Q: What is the target, and where is the site?

A: It is the bacillithiol system redox-active protein YtxJ from Flavobacteriales, or possibly one domain of it. The site spans a helical stretch and a nearby loop.

Q: The target sequence is MNWKQLTSVEDLDRAISASENVTVVLFKHSTRCSISRMALKMFEGGWNESLSTVDAHFLDLLEHKDISAAIAEKLAIEHQSPQMLVLRGGKVVHHASHSSIDADSIKNFI

The starting minibinder, 66 residues long, is QRYEREFKDFKKMYDRMLKRNGPKDKEFLKDFRKEVMESEDMKEYFENSSDEEAKEFFKKLQKIDQ

Folding the sequences together gives this model.
Amino acid sequence: MNWKQLTSVEDLDRAISASENVTVVLFKHSTRCSISRMALKMFEGGWNESLSTVDAHFLDLLEHKDISAAIAEKLAIEHQSPQMLVLRGGKVVHHASHSSIDADSIKNFI
Amino acid sequence: QRYEREFKDFKKMYDRMLKRNGPKDKEFLKDFRKEVMESEDMKEYFENSSDEEAKEFFKKLQKIDQ
Repeated sequence: MNWKQLTSVEDLDRAISASENVTVVLFKHSTRCSISRMALKMFEGGWNESLSTVDAHFLDLLEHKDISAAIAEKLAIEHQSPQMLVLRGGKVVHHASHSSIDADSIKNFI
Repeated sequence: QRYEREFKDFKKMYDRMLKRNGPKDKEFLKDFRKEVMESEDMKEYFENSSDEEAKEFFKKLQKIDQ
């Protein structure tokens, strides 16, 4: 799989806009959290061919607290760490946090 | 409380990994063990816990490199 890094609010705005045409996933990761590290590894290991058209974005929560706040504000989803958000049409159609994060579930929103 | 929730999260992820990959994916199992054992909170939880499920899970993880 191929991650795009969210390193600015402009990157976030572009990802939201892209969700008008393709399914987008945002993965919020905390590098100091064991749950988040394991959730990321499980997510990557669960990534399969059915997700080949999904546009995947990665957010480092420790480096980019501003982007994390913007996600919660713009998409009206309470912050969790780790957290996966699936976007279609500029809106969150599915989200999961902690042990509920499962990459395979995204196929249901393509 | 918090530590009990963290254990349950790791247990769920571990069980899901076994269902998908099976026990033969030793590299992933070693990574999983490392993440749990490097959590100071989880080590303290296991050392002070009377919870049998937590103790059994911790024993299982300790054996992964053996």

How are edits to it judged?

A: Each candidate is compared with the reference, the best design so far. All structures and binding effects are computed, not measured.

Q: What comes of D9N in the binder's first helix with F32Y in its second?

A: The pair is predicted to impair binding. In the starting design, D9 hydrogen-bonds to target S99 and F32 rests on target M38. The edits remove a charge and add a hydroxyl, but the candidate cannot be placed reliably, so its contacts are unknown.

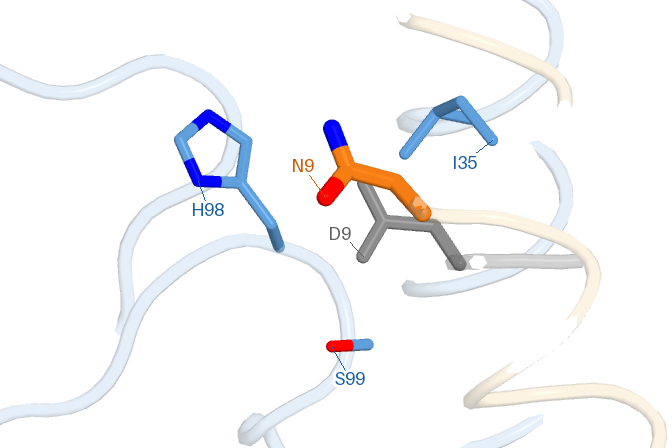
D9N near target I35, H98 and S99, with the old side chain gray, the new one orange and target residues blue. Throughout, dashed lines are the polar contacts of just the one model drawn; the text counts only contacts that most of the models share.

Q: And F28S with E35A, both in the second helix?

A: Predicted affinity is lower. Binder F28 covers target M38, K41 and M42, while binder E35 forms a salt bridge with target R37. No dependable pose emerges, though losing both a greasy ring and a charge pair plausibly costs something.

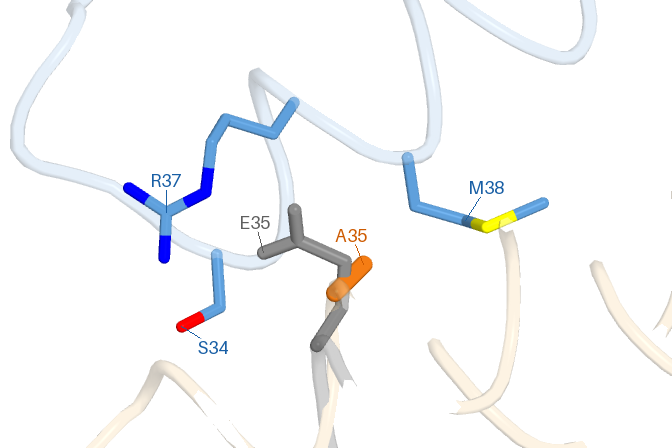
E35A beside target S34, R37 and M38.

Q: How do E6M and D9E fare in the first helix?

A: This candidate is superior by the score and becomes the reference. M6 lies against target I35, as E6 did, offering it a nonpolar partner. E9 keeps the hydrogen bond to target S99 and adds one to its backbone, probably through its longer reach. Either edit could supply the gain.

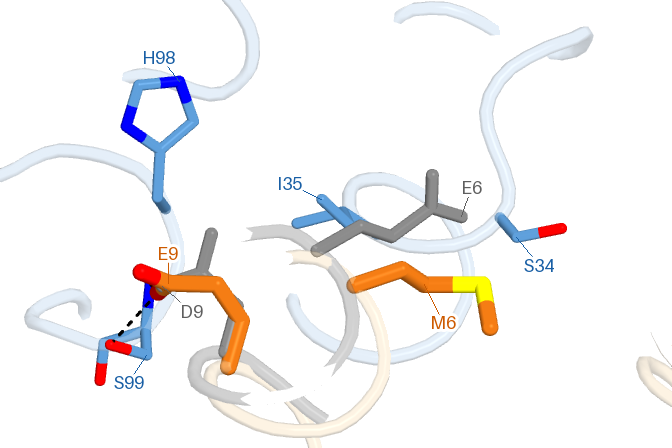
D9E and E6M with target S34, I35, H98 and S99.

Q: What about R16L in the first helix with D31F in the second?

A: The result is expected to be a weaker binder. L16 still touches target M42 but cannot make R16's hydrogen bonds to the backbone of target S99 and I101. F31 lies along target R37, M38 and K41, giving up D31's salt bridge to K41. Binder E27 picks up that lysine, apparently without making up the losses.

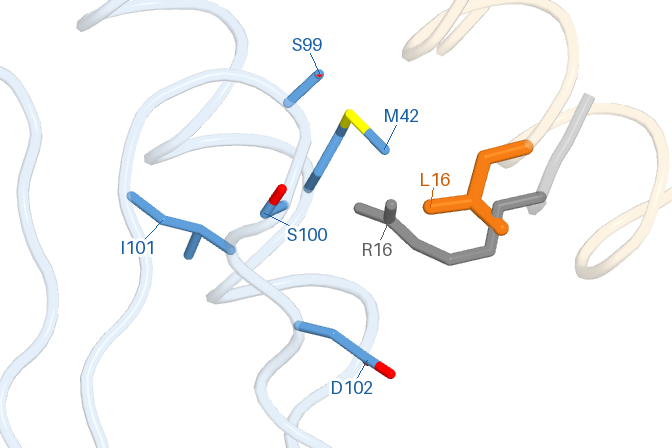
R16L near target M42 and loop residues S99 to D102.

Q: Suppose the edits are E9P and D31N?

A: Predicted affinity is much lower. Proline cannot reproduce E9's bonds to target S99 and tends to disrupt helices, while asparagine lacks the charge that pairs with target K41. These are inferences, since the binder's placement is uncertain.

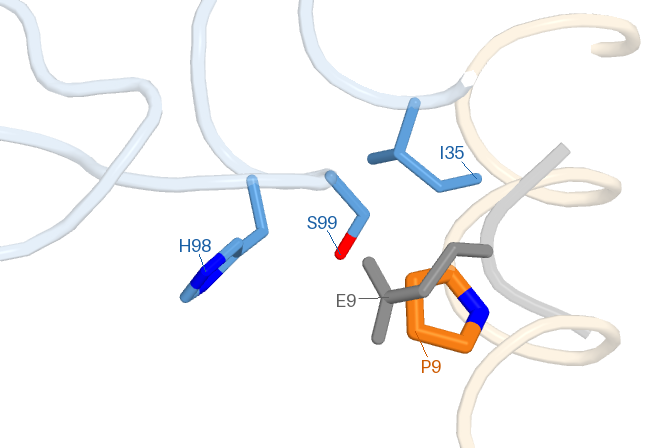
E9P alongside target I35, H98 and S99.

Q: What happens with M13Q and R16K, a turn apart in the first helix?

A: The candidate is inferior by the score, and its pose shifts. M13 nestled among target M38, A39, M42 and S99. Q13 keeps touching M42 and takes over R16's bonds to the target loop backbone, while K16 pairs with target D102. Binder E9 loses its bonds to target S99. The new polar contacts seem a poor exchange for the old arrangement.

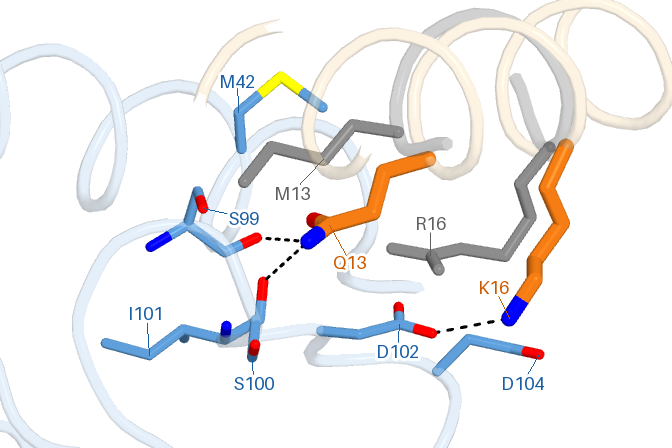
M13Q and R16K, with the old binder laid onto the new pose, near target M42, S99 to D102 and D104.

Q: And R16M combined with D31N?

A: These edits are predicted to impair binding. M16 only grazes target M42 and S99, with none of arginine's hydrogen bonds. N31 stays against target K41 but forms no salt bridge. Either loss could matter.

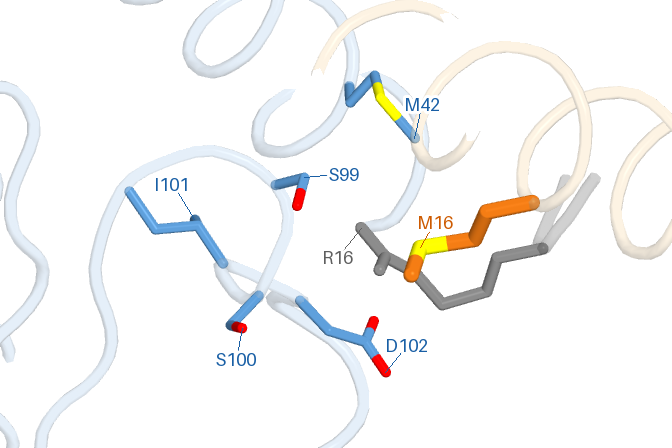
R16M facing target M42 and S99 to D102.

Q: How about M17H in the first helix and E38G in the second?

A: This is expected to be a much stronger binder, and it becomes the reference. The contacts do not explain why. Binder position 17 just brushes target M42 before and after, and binder position 38 has no lasting contact either way. Elsewhere, binder D31 even loses touch with target M38, and binder E35 loses a hydrogen bond to target S34.

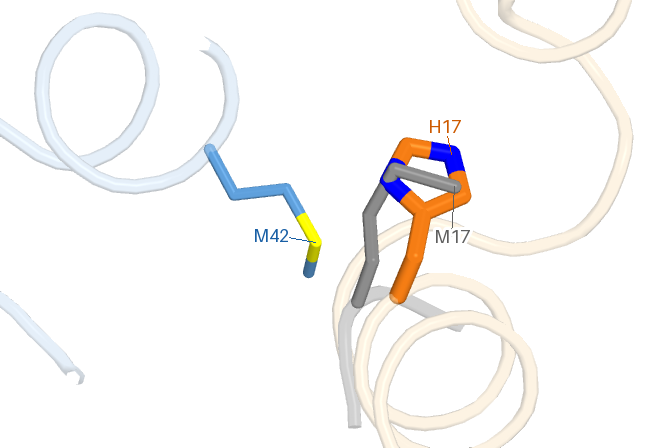
M17H next to target M42.

Q: What do E9M and M13L do?

A: Predicted affinity is about unchanged, so the reference stays. M9 trades the hydrogen bonds to target S99 for packing against target I35, H98 and S99. L13 keeps target M42 and S99, swapping I35 and A39 for M38, and binder K12 gains a hydrogen bond to target S100. Packing may therefore substitute for E9's bonds, at least in this combination.

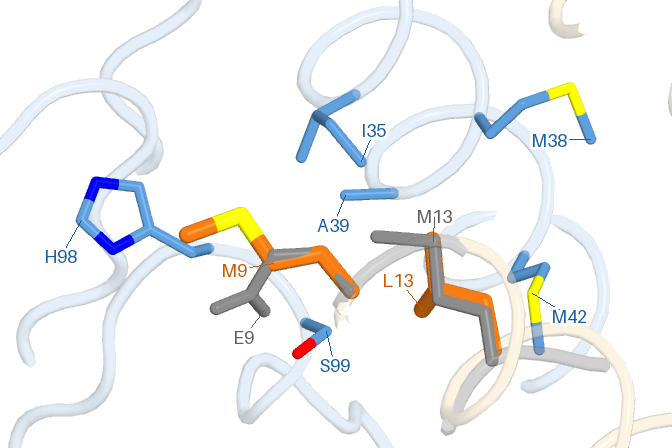
M13L and E9M among target I35, M38, A39, M42, H98 and S99.

Q: And the neighbouring edits E9D and F10H?

A: The candidate is far inferior by the score. D9 still bonds to target S99, but no longer to its backbone. F10 sat on target S34, I35 and M38, whereas H10 hydrogen-bonds to S34 and loses M38. A smaller, polar ring probably suits this greasy patch less well, though the shorter acid may contribute.

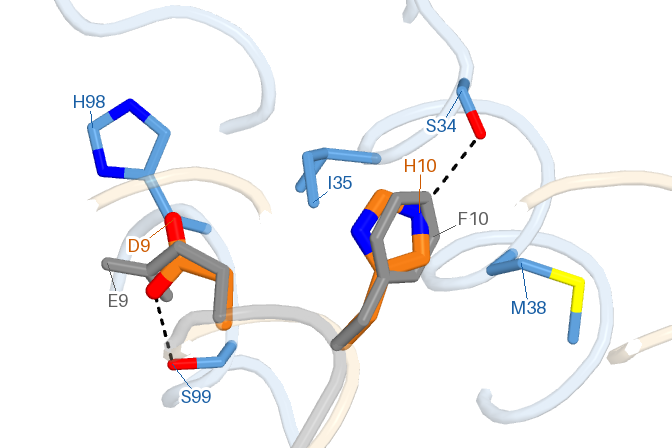
E9D and F10H with target S34, I35, M38, H98 and S99.

Q: What follows from F10A and R20N, both in the first helix?

A: They are predicted to impair binding greatly, and the binder sits differently. F10's packing and R20's salt bridge to target D102 both vanish, and neither replacement keeps a steady contact. The old pose may depend on one or both.

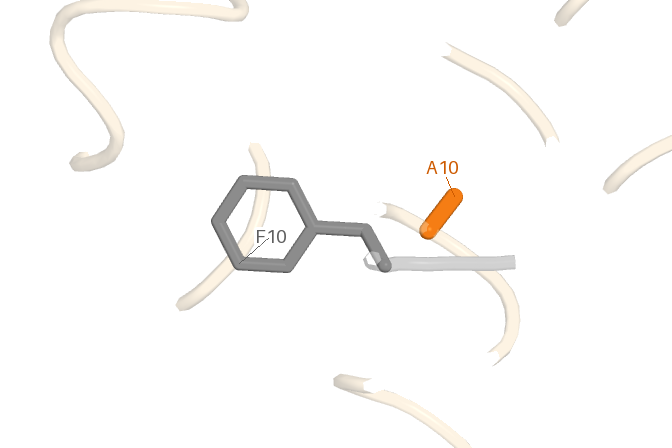
F10A with the old binder laid onto the new pose, where no target residue is near enough to draw.

Q: What if E9D is paired with F28L?

A: Predicted affinity is far lower. D9 again misses the backbone of target S99. L28 retains target M38 and K41 but loses M42, and binder D31 loses its salt bridge to K41. Both side chains may simply be too small for their jobs.

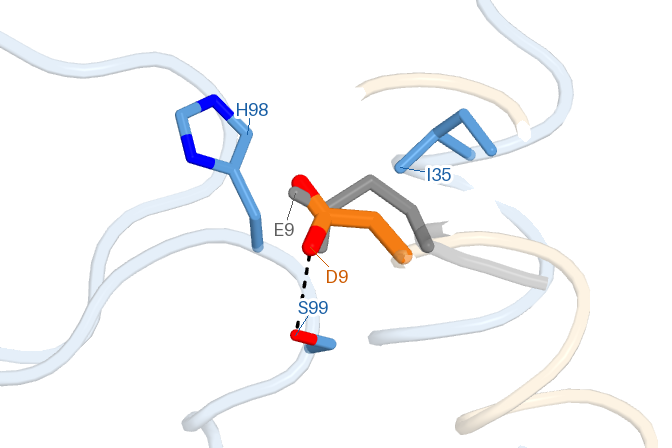
E9D near target I35, H98 and S99.

Q: How does E9S with R16Q compare?

A: It is expected to be a much weaker binder. S9 only touches target I35 and Q16 only target M42, so both positions lose their hydrogen bonds to the target loop. Binder K12 gains one to target S100. Polarity alone seems insufficient without the reach or charge of the originals.

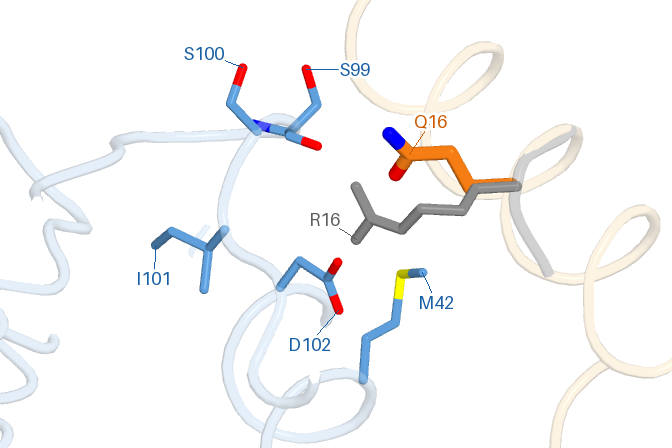
R16Q beside target M42 and S99 to D102.

Q: And E9L together with F10R?

A: By the score, this candidate is far inferior. Leucine cannot hydrogen-bond to target S99 as E9 does, and arginine would bring a charge to target I35 and M38, where F10 sits. That mismatch is a plausible cause, but no trustworthy pose is available to check it.

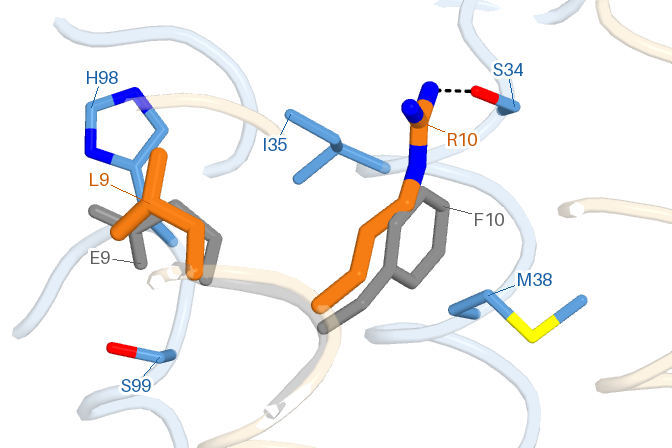
E9L and F10R with target S34, I35, M38, H98 and S99.

Q: What about F10D with R16F?

A: A large drop in affinity is predicted. An acid replaces the ring on the target's nonpolar patch, and a ring replaces the hydrogen-bond donor facing its loop. Both look ill matched, although the new contacts cannot be modelled with confidence.

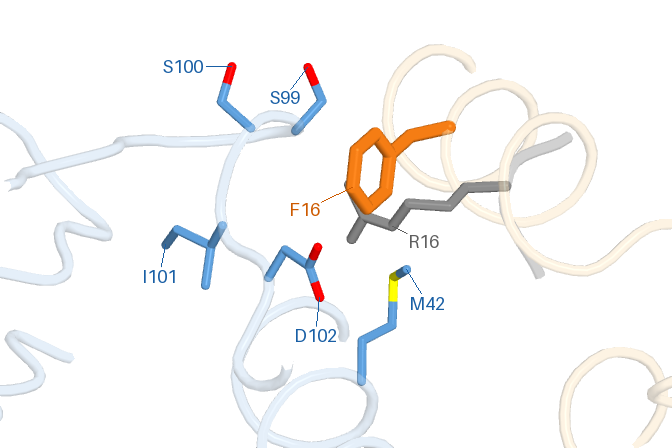
R16F near target M42 and S99 to D102.

Q: How do D31W and E35D fare in the second helix?

A: They are predicted to impair binding. W31 spreads over target R37, M38 and K41 but forfeits the salt bridge to K41. D35 keeps its salt bridge to target R37 while losing the packing on R37 and M38. As with F31, extra bulk may not repay the lost charge.

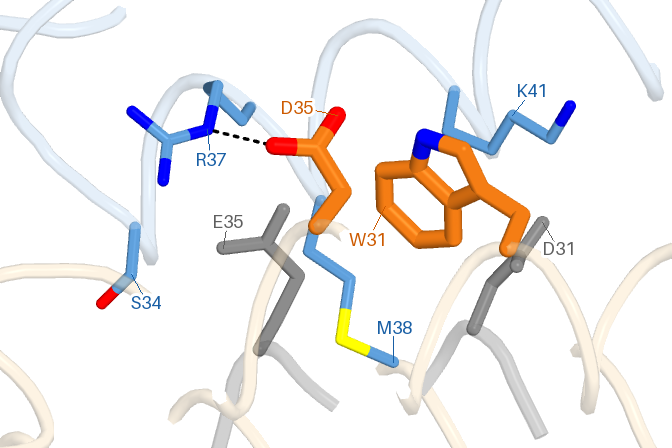
D31W and E35D with target S34, R37, M38 and K41.

Q: Which design is best overall?

A: The one carrying E6M, D9E, M17H and E38G, which has a confidently modelled interface and is expected to bind much more strongly than the start. Its sequence is QRYERMFKEFKKMYDRHLKRNGPKDKEFLKDFRKEVMGSEDMKEYFENSSDEEAKEFFKKLQKIDQ

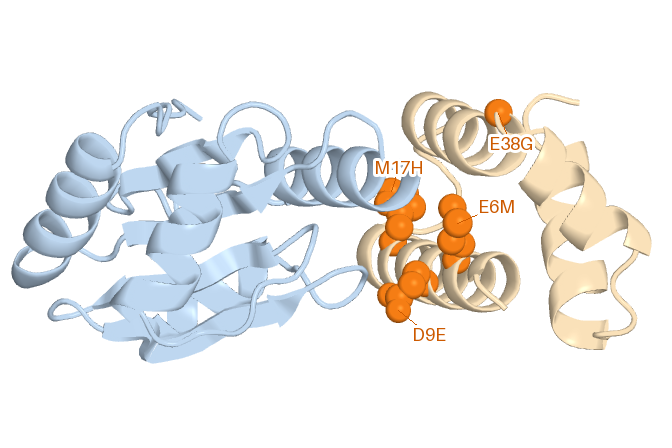
The final complex, with the target pale blue, the binder pale orange and side chains that differ from the start as orange spheres.

Q: What does this target want from a binder?

A: The predictions favor a nonpolar core over target I35, M38, A39 and M42, made of binder F10, F28 and F32 plus methionine, or perhaps leucine, at 13. Facing the target loop, they favor a long side chain at binder position 9, either glutamate bonding to S99 or, alongside L13, methionine. They also favor binder R16 reaching the backbone of target S99 and I101, and salt bridges from binder R20, D31 and E35 to target D102, K41 and R37 respectively. M6, H17 and G38 are worth keeping, though their individual roles are unclear.

The predictions disfavor small or polar residues in the core, short side chains or proline at 9, replacing R16, and removing the charge at 31. Because every edit comes paired with another, these preferences are inferences about each position.